The target is GrlR, a negative regulator of type III secretion from Microvirga mediterraneensis.

Target sequence: MEEGLYKVLFQTQLGQGTGVVTVREGRLTGGDSVMYYTGEYTIAQGGIDARLVADTHSVMPGIMSVLGLPKARLHLKGVAEGQSAHLSGTSPDHPGLSFEATLTRLAD

Starting antibody Fv, with heavy and light chains each numbered sequentially: VH: EVQLQQSGPGLVKPSQTLSLTCAISGDSVSNSNSLWNWIRQSPSRGLEWLGRTNYNNKWYNDYAVSVKSRITINPDTSKNQFSLQLNSVTPEDTAVYYCARGLLKKGIGYISQPGAVWGQGTMVTVSS VL: QAVVTQPASVSGSPGQSITISCTGTSSDPGVLNLASWYQQHPGKAPKLIIYEVSKRPSGISYRFSGSKSGNTASLTISGLQAEDEANYYCSSLGLLWSFGGGTKVTVL

This is the structural model for those sequences.
């Protein structure tokens, strides 16, 4: 997976959203209109394992959060190929949450 | 005003499939703000959530671990209803079964009212 | 495994206030952030009386109030009346919806 800035498209049972995330040196940092994300990833043989925390930075009427909590840990796994990745996973803080994300590289 | 009307047989033989239907008026089963649940109640287990279907860009089905291997919940958009099928029943499945509408709160994306509206209940006896 | 626990019974005299507790069994402090409460009279379906910890649906008496402190949600019934004699269930937040064992309220 090339390092850089990625667009993220994500969905759960509760809705969908978009954000941006920097992927660099085993670290993930990013955000959207209401939440920011920090975490770590590892890549082996095209597989990606990511663990991150999403936390609220702003409460904005009419803006959706798909996690159903103001702060949640996410444990994600998937496939990383060059300039893209597809991740899916769960949250230990919200049992039953089905999280999916597609990352597409935008910039260095 | 949203109302839920349940139908289905009240007596099921062991090893057979329990099948119930919940008809919706005042809302659509495909409304992305709504979640469609089945719950049962017995003296031994109290209120027990069984599962849910909901539409949000695609159909989701979520089932309680205790019944996951035996349960199916299906939406039917043409009839505006959703069903429960529970396979291989035993006398321990004897209970009052309820359907219930949950509400999402858009904007923050969480379940605001998990049991906003309930069906009337269906007593199902599994004779041993 | 119950996610939340409630006392089996609570009693009070007409006109008094009673409180029913609902305590999370997990160390996760967020399990009750969106706690809801249901009233059930014999032979009837449960009825939502409190959602989002402390909000009342339209048509629910202001005698019913909810609160949360730490890992415990509370339902308070003020001005206790004979018709308040029922079972009361709390439920936890989540896509894996979970109910407490219920509390029988007796009006003496």
């Amino acid at each position: 997976m090339e390092e850089g800035l990625y667009k993220v498209l994500f969905q759960t049972q509760l809705g969908q959203g978009t954000g941006v995330v920097t992927v660099r040196e085993g670290r993930l940092t990013g955000g959207d209109s209401v939440m920011y994300y920090t975490g770590e990833y590892t890549i082996a043989q095209g597989g990606i394992d990511a663990r991150l925390v999403a936390d609220t930075h702003s409460v904005m009427p009419g803006i959706m959060s798909v996690l159903g909590l103001p702060k949640a840990r996410l444990h994600l796994k998937g496939v990383a190929e060059g300039q893209s990745a597809h991740l899916s996973g769960t949250s230990p803080d919200h049992p039953g949450l089905s999280f999916e994300a597609t990352l597409t590289r935008l910039a260095d | 005003e949203v109302q839920l009307q349940q139908s289905g047989p009240g007596l099921v033989k062991p090893s057979q499939t329990l099948s119930l239907t919940c008809a919706i008026s005042g809302d659509s089963v495909s409304n992305s703000n709504s979640l469609w649940n089945w719950i049962r109640q017995s003296p031994s287990r109290g209120l027990e959530w069984l599962g849910r279907t909901n539409y949000n860009n695609k159909w989701y089905n979520d089932y309680a671990v205790s019944v996951k291997s035996r349960i199916t919940i299906n939406p039917d958009t043409s009839k505006n209803q959703f069903s429960l099928q529970l396979n291989s029943v035993t006398p321990e499945d004897t209970a009052v079964y309820y359907c219930a509408r949950g509400l999402l709160k858009k904007g923050i994306g969480y379940i605001s009212q998990p049991g906003a509206v309930w069906g009337q209940g269906t007593m199902v006896t599994v004779s041993s | 495994q119950a996610v939340v626990t409630q006392p089996a019974s609570v009693s009070g005299s007409p006109g008094q206030s009673i409180t029913i507790s609902c305590t999370g069994t997990s160390s996760d402090p967020g399990v009750l952030n969106l706690a809801s409460w249901y009233q059930q009279h014999p032979g009837k379906a449960p009825k939502l009386i409190i959602y989002e910890v402390s909000k009342r649906p339209s048509g629910i008496s202001y005698r019913f109030s909810g609160s949360k402190s730490g890992n415990t949600a509370s339902l308070t019934i003020s001005g206790l009346q004979a018709e308040d004699e029922a079972n009361y269930y709390c439920s936890s937040l989540g896509l894996l919806w979970s109910f407490g064992g219920g509390t029988k309220v007796t009006v003496l």

Every structure and outcome here comes from computational prediction, not from an assay.

Light A35, in CDR-L1, has no stable contact with the target. Which better describes the light A35V variant: a stronger predicted binder than the starting baseline, or a weaker one?

Result: A weaker one, so alanine stays. The variant cannot be placed reliably on the target, and no contacts are available to explain the loss.

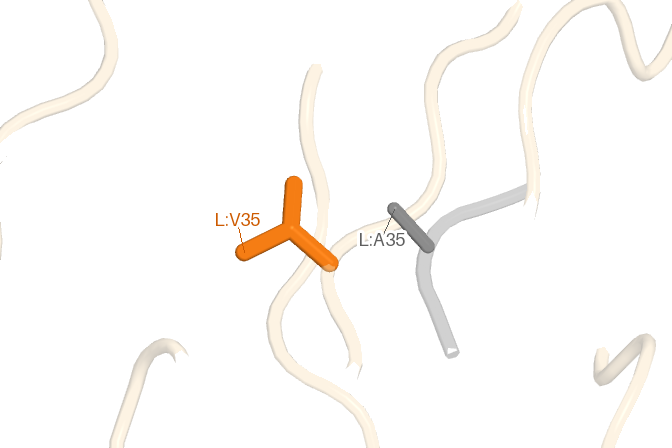
Light A35V is shown with the old side chain gray and the new one orange; target residues, blue in close-ups, are too distant to appear here. These views use one predicted model apiece and draw its polar contacts as dashes; only those that persist from model to model count as bonds in the text.

Heavy Y60 in CDR-H2 hydrogen-bonds to target Q11 and the T12 backbone and rests against T12, Q13 and S98. Light L96 in CDR-L3 touches target P95 and G96, while light L34 in CDR-L1 has no lasting contact. If I introduce heavy Y60G + light L34I + light L96A, does predicted binding go down?

Result: Yes, it drops sharply, and the baseline stands. No dependable binding arrangement emerges. Losing the tyrosine's ring and hydroxyl is a plausible cause, though the three substitutions cannot be separated.

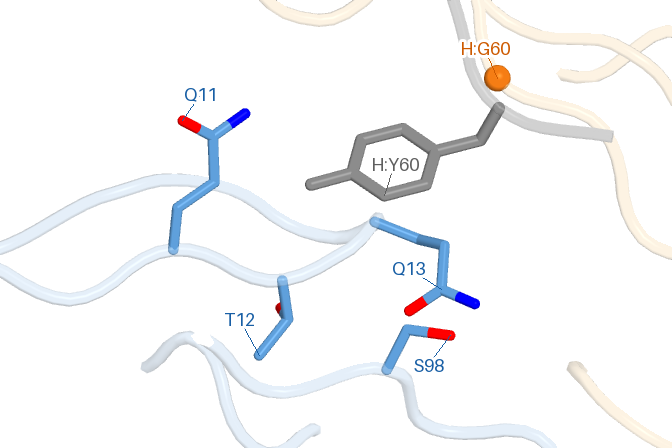
Heavy Y60G is overlaid on the earlier design's pose beside target Q11, T12, Q13 and S98.

Heavy G102 in CDR-H3 and light G30 and N33 in CDR-L1 all lack steady target contacts. Could you assess whether heavy G102L + light G30L + light N33S makes a better or a worse predicted binder?

Result: A far better binder, which becomes the baseline. Light L30 nestles against target T56, V59 and P70, light S33 grazes target G62, I63 and M64, and heavy L102 makes no consistent contact. The antibody also shifts: heavy G109 forms backbone hydrogen bonds with target Q16 and V66, and heavy I108 meets target G17. Heavy L104, light L95 and light L96 lose their packing with target L14, H94 and P95, respectively. The new hydrophobic contact and backbone pairing probably outweigh those losses, but no single substitution can take the credit.

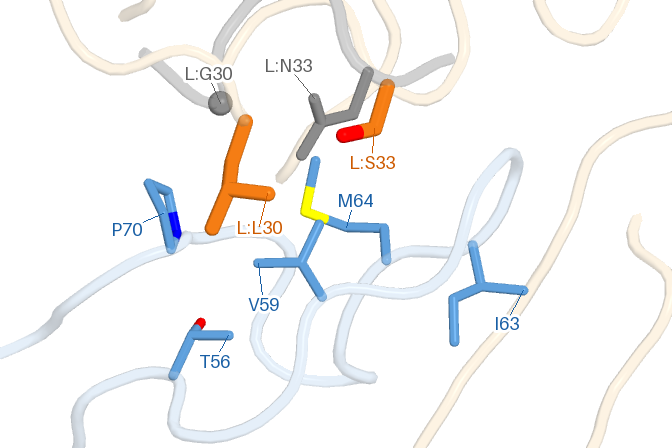
Light G30L and N33S appear near target T56, V59, I63, M64 and P70, with the old binder overlaid on the new pose.

Heavy K106 in CDR-H3 lies against target G15. Is the heavy K106F variant expected to bind more strongly than the baseline, or more weakly?

Result: Much more weakly, so lysine stays. Phenylalanine contacts target G15 and Q16, but heavy N56 and G109 both lose their hydrogen bonds to that glutamine. The rigid ring may disturb a polar junction that the flexible lysine leaves intact.

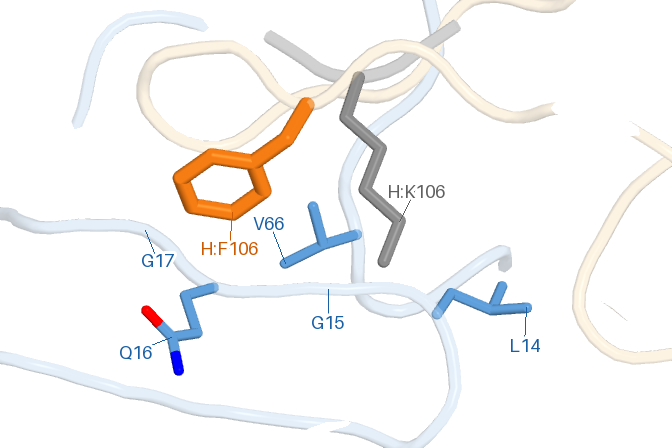
Heavy K106F is shown with target L14, G15, Q16, G17 and V66.

Heavy N57 in CDR-H2 touches and hydrogen-bonds to target Q11. So if I introduce heavy N57T, does modelled binding fall?

Result: No, it holds about steady, and the baseline keeps asparagine. Threonine makes the same kinds of contact with target Q11, suggesting that another small polar side chain can do this job.

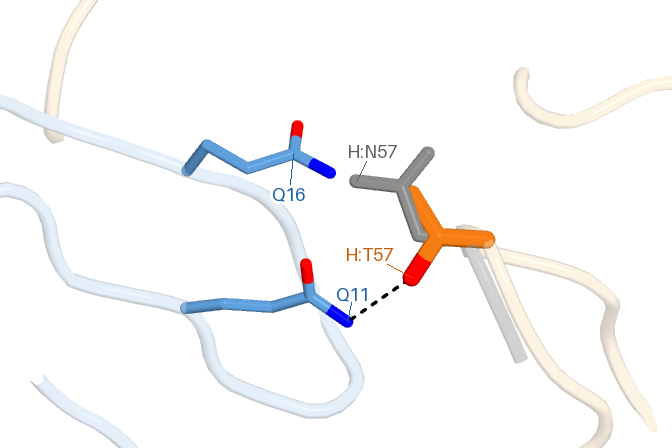
Heavy N57T is shown beside target Q11 and Q16.

Heavy R52 in CDR-H2 brushes target Q13 and L14, heavy K106 contacts target G15, and heavy G109 pairs its backbone with target Q16 and V66. Would you expect heavy R52W + K106V + G109M to give a better or a worse binder?

Result: A far worse predicted binder, with no trustworthy placement, and it is set aside. A side chain at heavy 109 might obstruct the close backbone approach, though either other substitution could contribute.

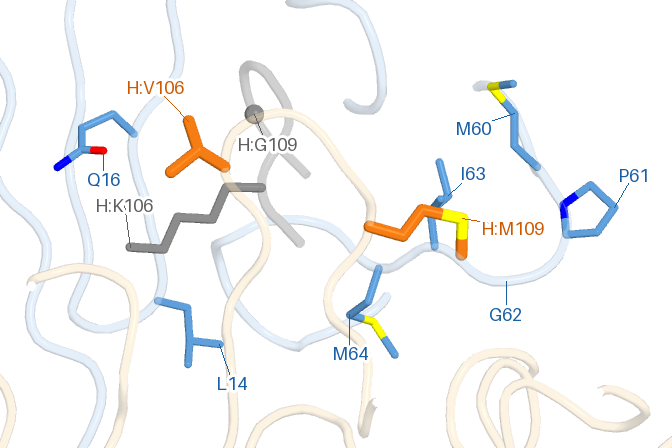
Heavy G109M and K106V are overlaid on the earlier design's pose near target L14, Q16 and M60 through M64.

Heavy Y60 bonds to target Q11 and lies against T12, Q13 and S98. Heavy I111 in CDR-H3 contacts target L14 and M64, pairing with the latter's backbone, and light E52 in CDR-L2 skims target G62. Which describes heavy Y60D + heavy I111A + light E52W: stronger or weaker predicted binding?

Result: Far weaker, and the baseline is unchanged. The modelled complex is too uncertain to read contacts from. Both heavy substitutions remove nonpolar surface, a likely cost, but the light tryptophan may also matter.

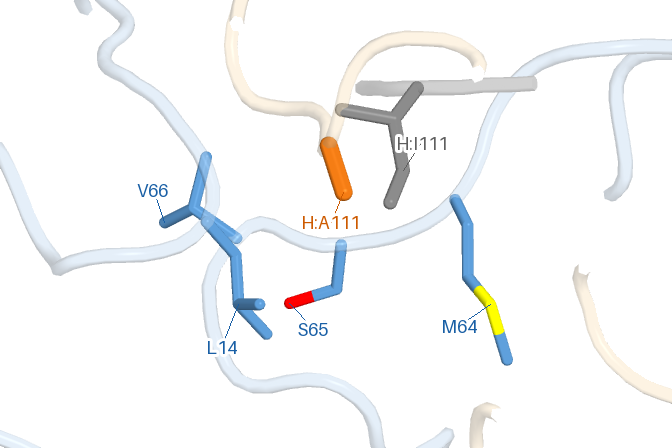
Heavy I111A is shown with target L14, M64, S65 and V66.

In CDR-H2, heavy N56 hydrogen-bonds with target Q11, T12 and Q16, and heavy N57 with target Q11. Light L34 now sits against target G62, I63 and M64. If I introduce heavy N56I + heavy N57Y + light L34R, does computed binding decline?

Result: Yes, steeply, and none of these is kept. The variant finds no convincing position on the target. Isoleucine cannot make asparagine's side-chain hydrogen bonds, tyrosine adds bulk, and arginine brings charge to a nonpolar patch; any of them could be responsible.

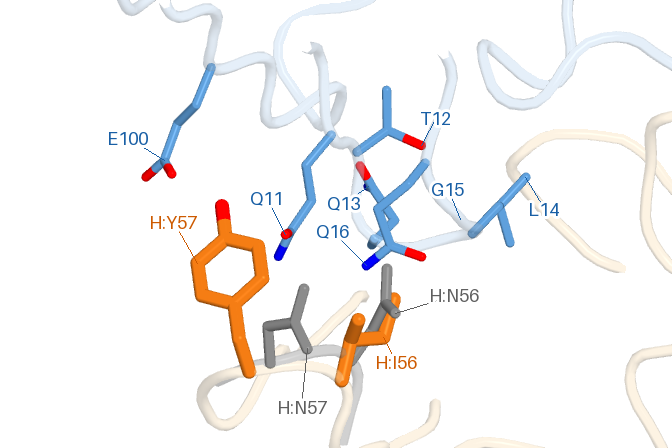
Heavy N56I and N57Y are overlaid on the earlier design's pose near target Q11 through Q16 and E100.

Heavy N56 bonds with target Q11, T12 and Q16. In CDR-H3, heavy I108 meets target G17, and heavy Y110 leans on target V34 and I63. Could you judge whether heavy N56T + I108V + Y110M makes a better or a worse predicted binder?

Result: A worse binder, so the baseline holds. Heavy M110 keeps the tyrosine's partners, but heavy T56 and V108 only graze the target. Heavy N57 and Y60 lose their hydrogen bonds to target Q11, and heavy Y60 its packing with target T12. A loosened CDR-H2 network may account for the decline.

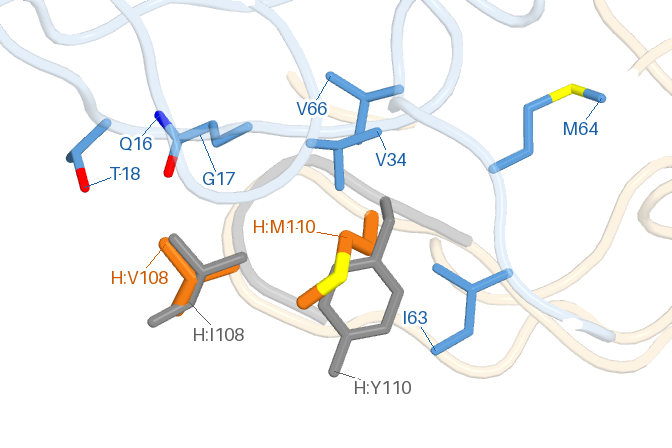
Heavy Y110M and I108V appear with target residues including G17, T18, V34 and I63.

Heavy I111 contacts target L14 and M64. Light L34 rests on target G62, I63 and M64, which light S33 only brushes. Is heavy I111Y + light S33Y + light L34Q a stronger or a weaker binder in the prediction?

Result: A much weaker one, and it is dropped. Heavy Y111 keeps the old contacts and adds target S65 and V66, while light Y33 reaches target M64 and P70. However, light Q34 retains only target M64, light L30 leaves target T56, and light L95 loses a backbone bond to target G68. The larger rings may gain their contacts by displacing their neighbours.

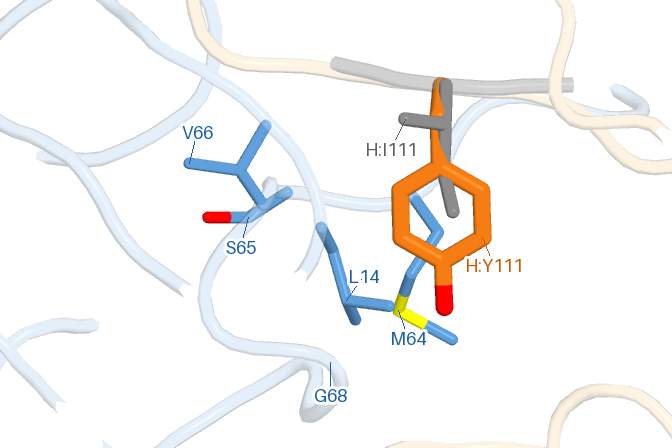
Heavy I111Y is shown with target L14, M64, S65, V66 and G68.

Light G94 in CDR-L3 makes glancing contact with target L14 and G68. So if I introduce light G94R, does predicted binding go down?

Result: Yes, it drops, and glycine stays. Arginine lies against target M64 and light L95 gains target G96, but light L30 loses target T56. Making room for a long side chain may unsettle the light chain's fit.

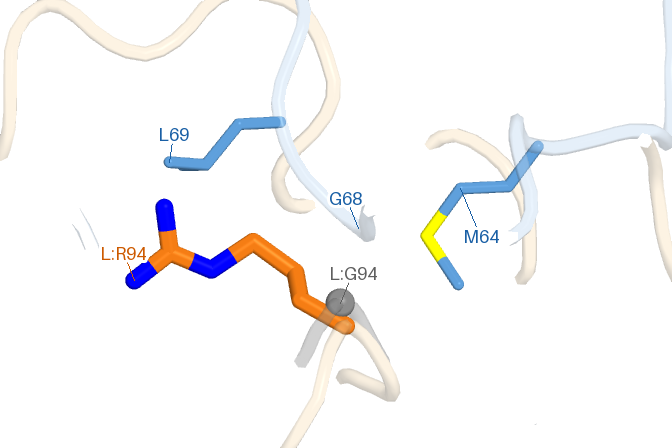
Light G94R is shown near target M64, G68 and L69.

Heavy I111 fits against target L14 and M64 and shares a backbone bond with the latter. Would heavy I111M alone make a better or a worse predicted binder?

Result: A worse binder, so isoleucine remains. Methionine keeps the same contacts, leaving the loss unexplained by them. Perhaps the stiffer, beta-branched isoleucine better supports the backbone pairing.

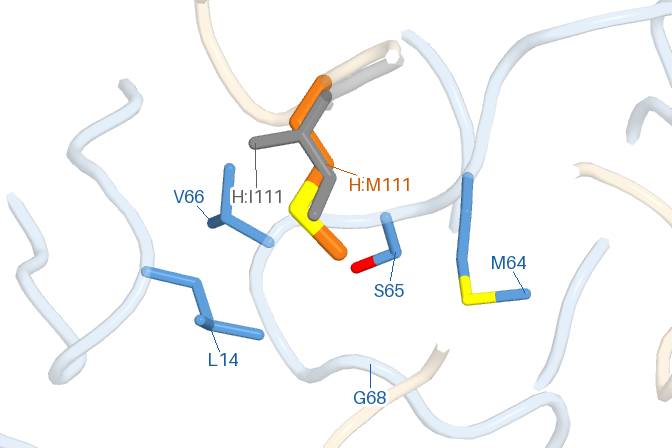
Heavy I111M is shown with target L14, M64, S65, V66 and G68.

Heavy R52 only just reaches target Q13 and L14. Which better describes heavy R52T: stronger or weaker computed binding than the baseline?

Result: Weaker, and arginine is retained. Threonine has no stable target contact. Heavy D62, in the framework, trades target Q13 for H94 and G96, and heavy N56 loses its bond to target Q16, although heavy L104 regains target L14. Arginine may help organize nearby polar side chains.

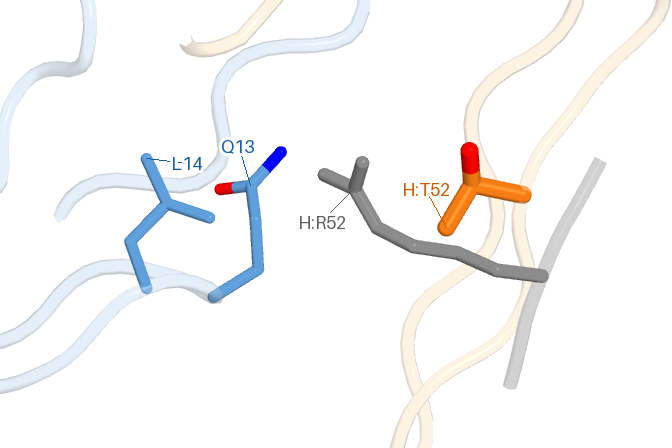
Heavy R52T is shown beside target Q13 and L14.

Light L93 in CDR-L3 lightly touches target M64. If I introduce light L93F, does expected binding fall?

Result: No, it goes up, and this variant becomes the baseline. Phenylalanine only grazes target L14 and M64, so direct contacts do not explain the gain well. The ring may fill space among the antibody's loops and steady them.

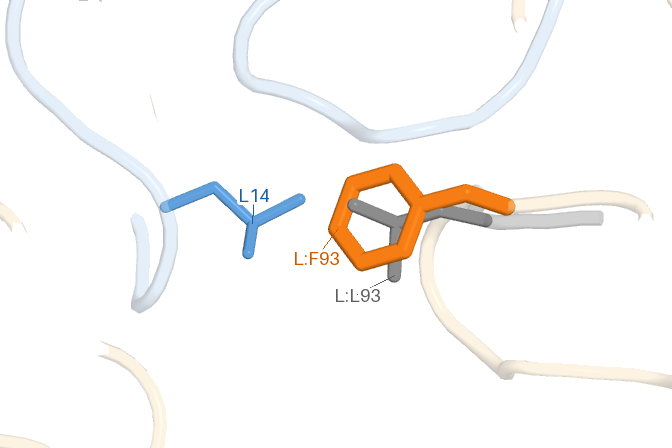
Light L93F is shown near target L14.

Heavy G109 pairs with the backbone of target Q16 and V66, and heavy I111 contacts target L14 and M64. Light L95 in CDR-L3 touches target Q13, L69 and L97 and shares a backbone bond with G68. Could you assess whether heavy G109N + heavy I111L + light L95P makes a better or a worse predicted binder?

Result: A far worse binder, which is not carried forward. Heavy N109 adds contacts with target G17, T18, D32 and S33 but loses the V66 bond. Heavy L111 keeps its backbone bond and meets target L14, S65 and V66. Light P95, lacking an amide hydrogen, touches target G68, L69 and H94 without the G68 bond. Heavy N56, Y60 and I108 also lose contacts. The new interactions apparently cannot make up for disrupted backbone pairing, though no one substitution is isolated.

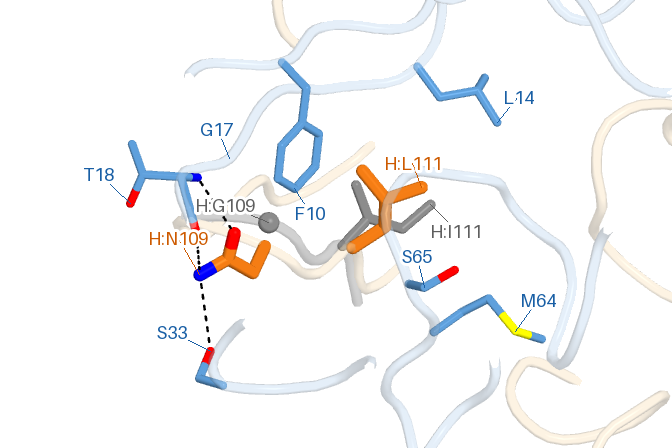
Heavy G109N and I111L appear with target residues including L14, G17, T18, S33 and M64.

Heavy P114 in CDR-H3 has no persistent target contact. Is heavy P114V a stronger or a weaker predicted binder than the baseline?

Result: A stronger one, and it is kept. Valine has no persistent contact either, but heavy L35 now meets target L14, heavy S112 hydrogen-bonds to the target G62 backbone, and light E52 settles against that glycine. Releasing proline's constraint may let the loop and its neighbours sit closer.

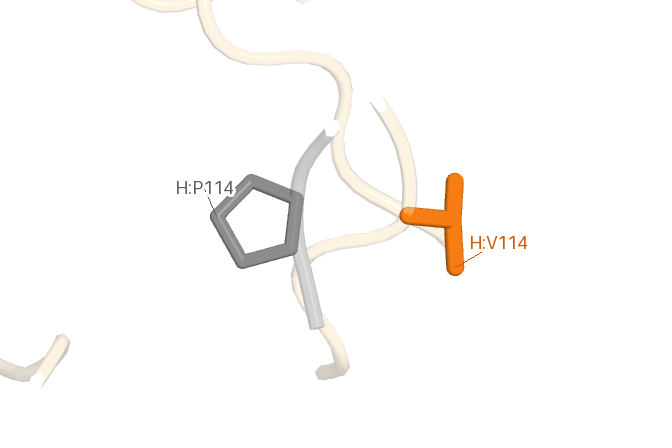
Heavy P114V is shown with no target residue near enough to draw.

The best design overall carries heavy G102L + P114V and light G30L + N33S + L93F. It has a confidently modelled interface and is predicted to bind far better than the start.

Its sequence: VH: EVQLQQSGPGLVKPSQTLSLTCAISGDSVSNSNSLWNWIRQSPSRGLEWLGRTNYNNKWYNDYAVSVKSRITINPDTSKNQFSLQLNSVTPEDTAVYYCARLLLKKGIGYISQVGAVWGQGTMVTVSS VL: QAVVTQPASVSGSPGQSITISCTGTSSDPLVLSLASWYQQHPGKAPKLIIYEVSKRPSGISYRFSGSKSGNTASLTISGLQAEDEANYYCSSFGLLWSFGGGTKVTVL

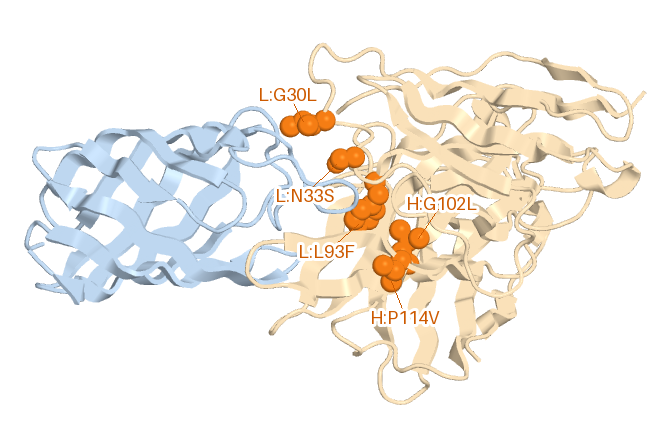
The whole complex shows the target in pale blue and the binder in pale orange, with side chains that differ from the start as orange spheres.

Against GrlR, the predictions favor a CDR-H3 that pairs its backbone with target Q16, M64 and V66, using glycine at heavy 109 and isoleucine at heavy 111. Around target Q11 to Q16, they favor a polar network of heavy N54, N56, Y60 and D62, with asparagine or threonine at heavy 57 and the long, charged heavy R52 and K106 left in place. Heavy K58 adds a salt bridge to target E100, though its value is untested.

On the light chain, they favor leucines: light L30 against target T56, V59 and P70, light L34 against target G62 to M64, and light L95 near target L69 and L97. Phenylalanine at light 93 and valine at heavy 114 help with little or no direct contact. The predictions argue against phenylalanine at heavy 106, arginine at light 94, even a mild change to methionine at heavy 111, and added bulk that gains contacts at the cost of existing hydrogen bonds.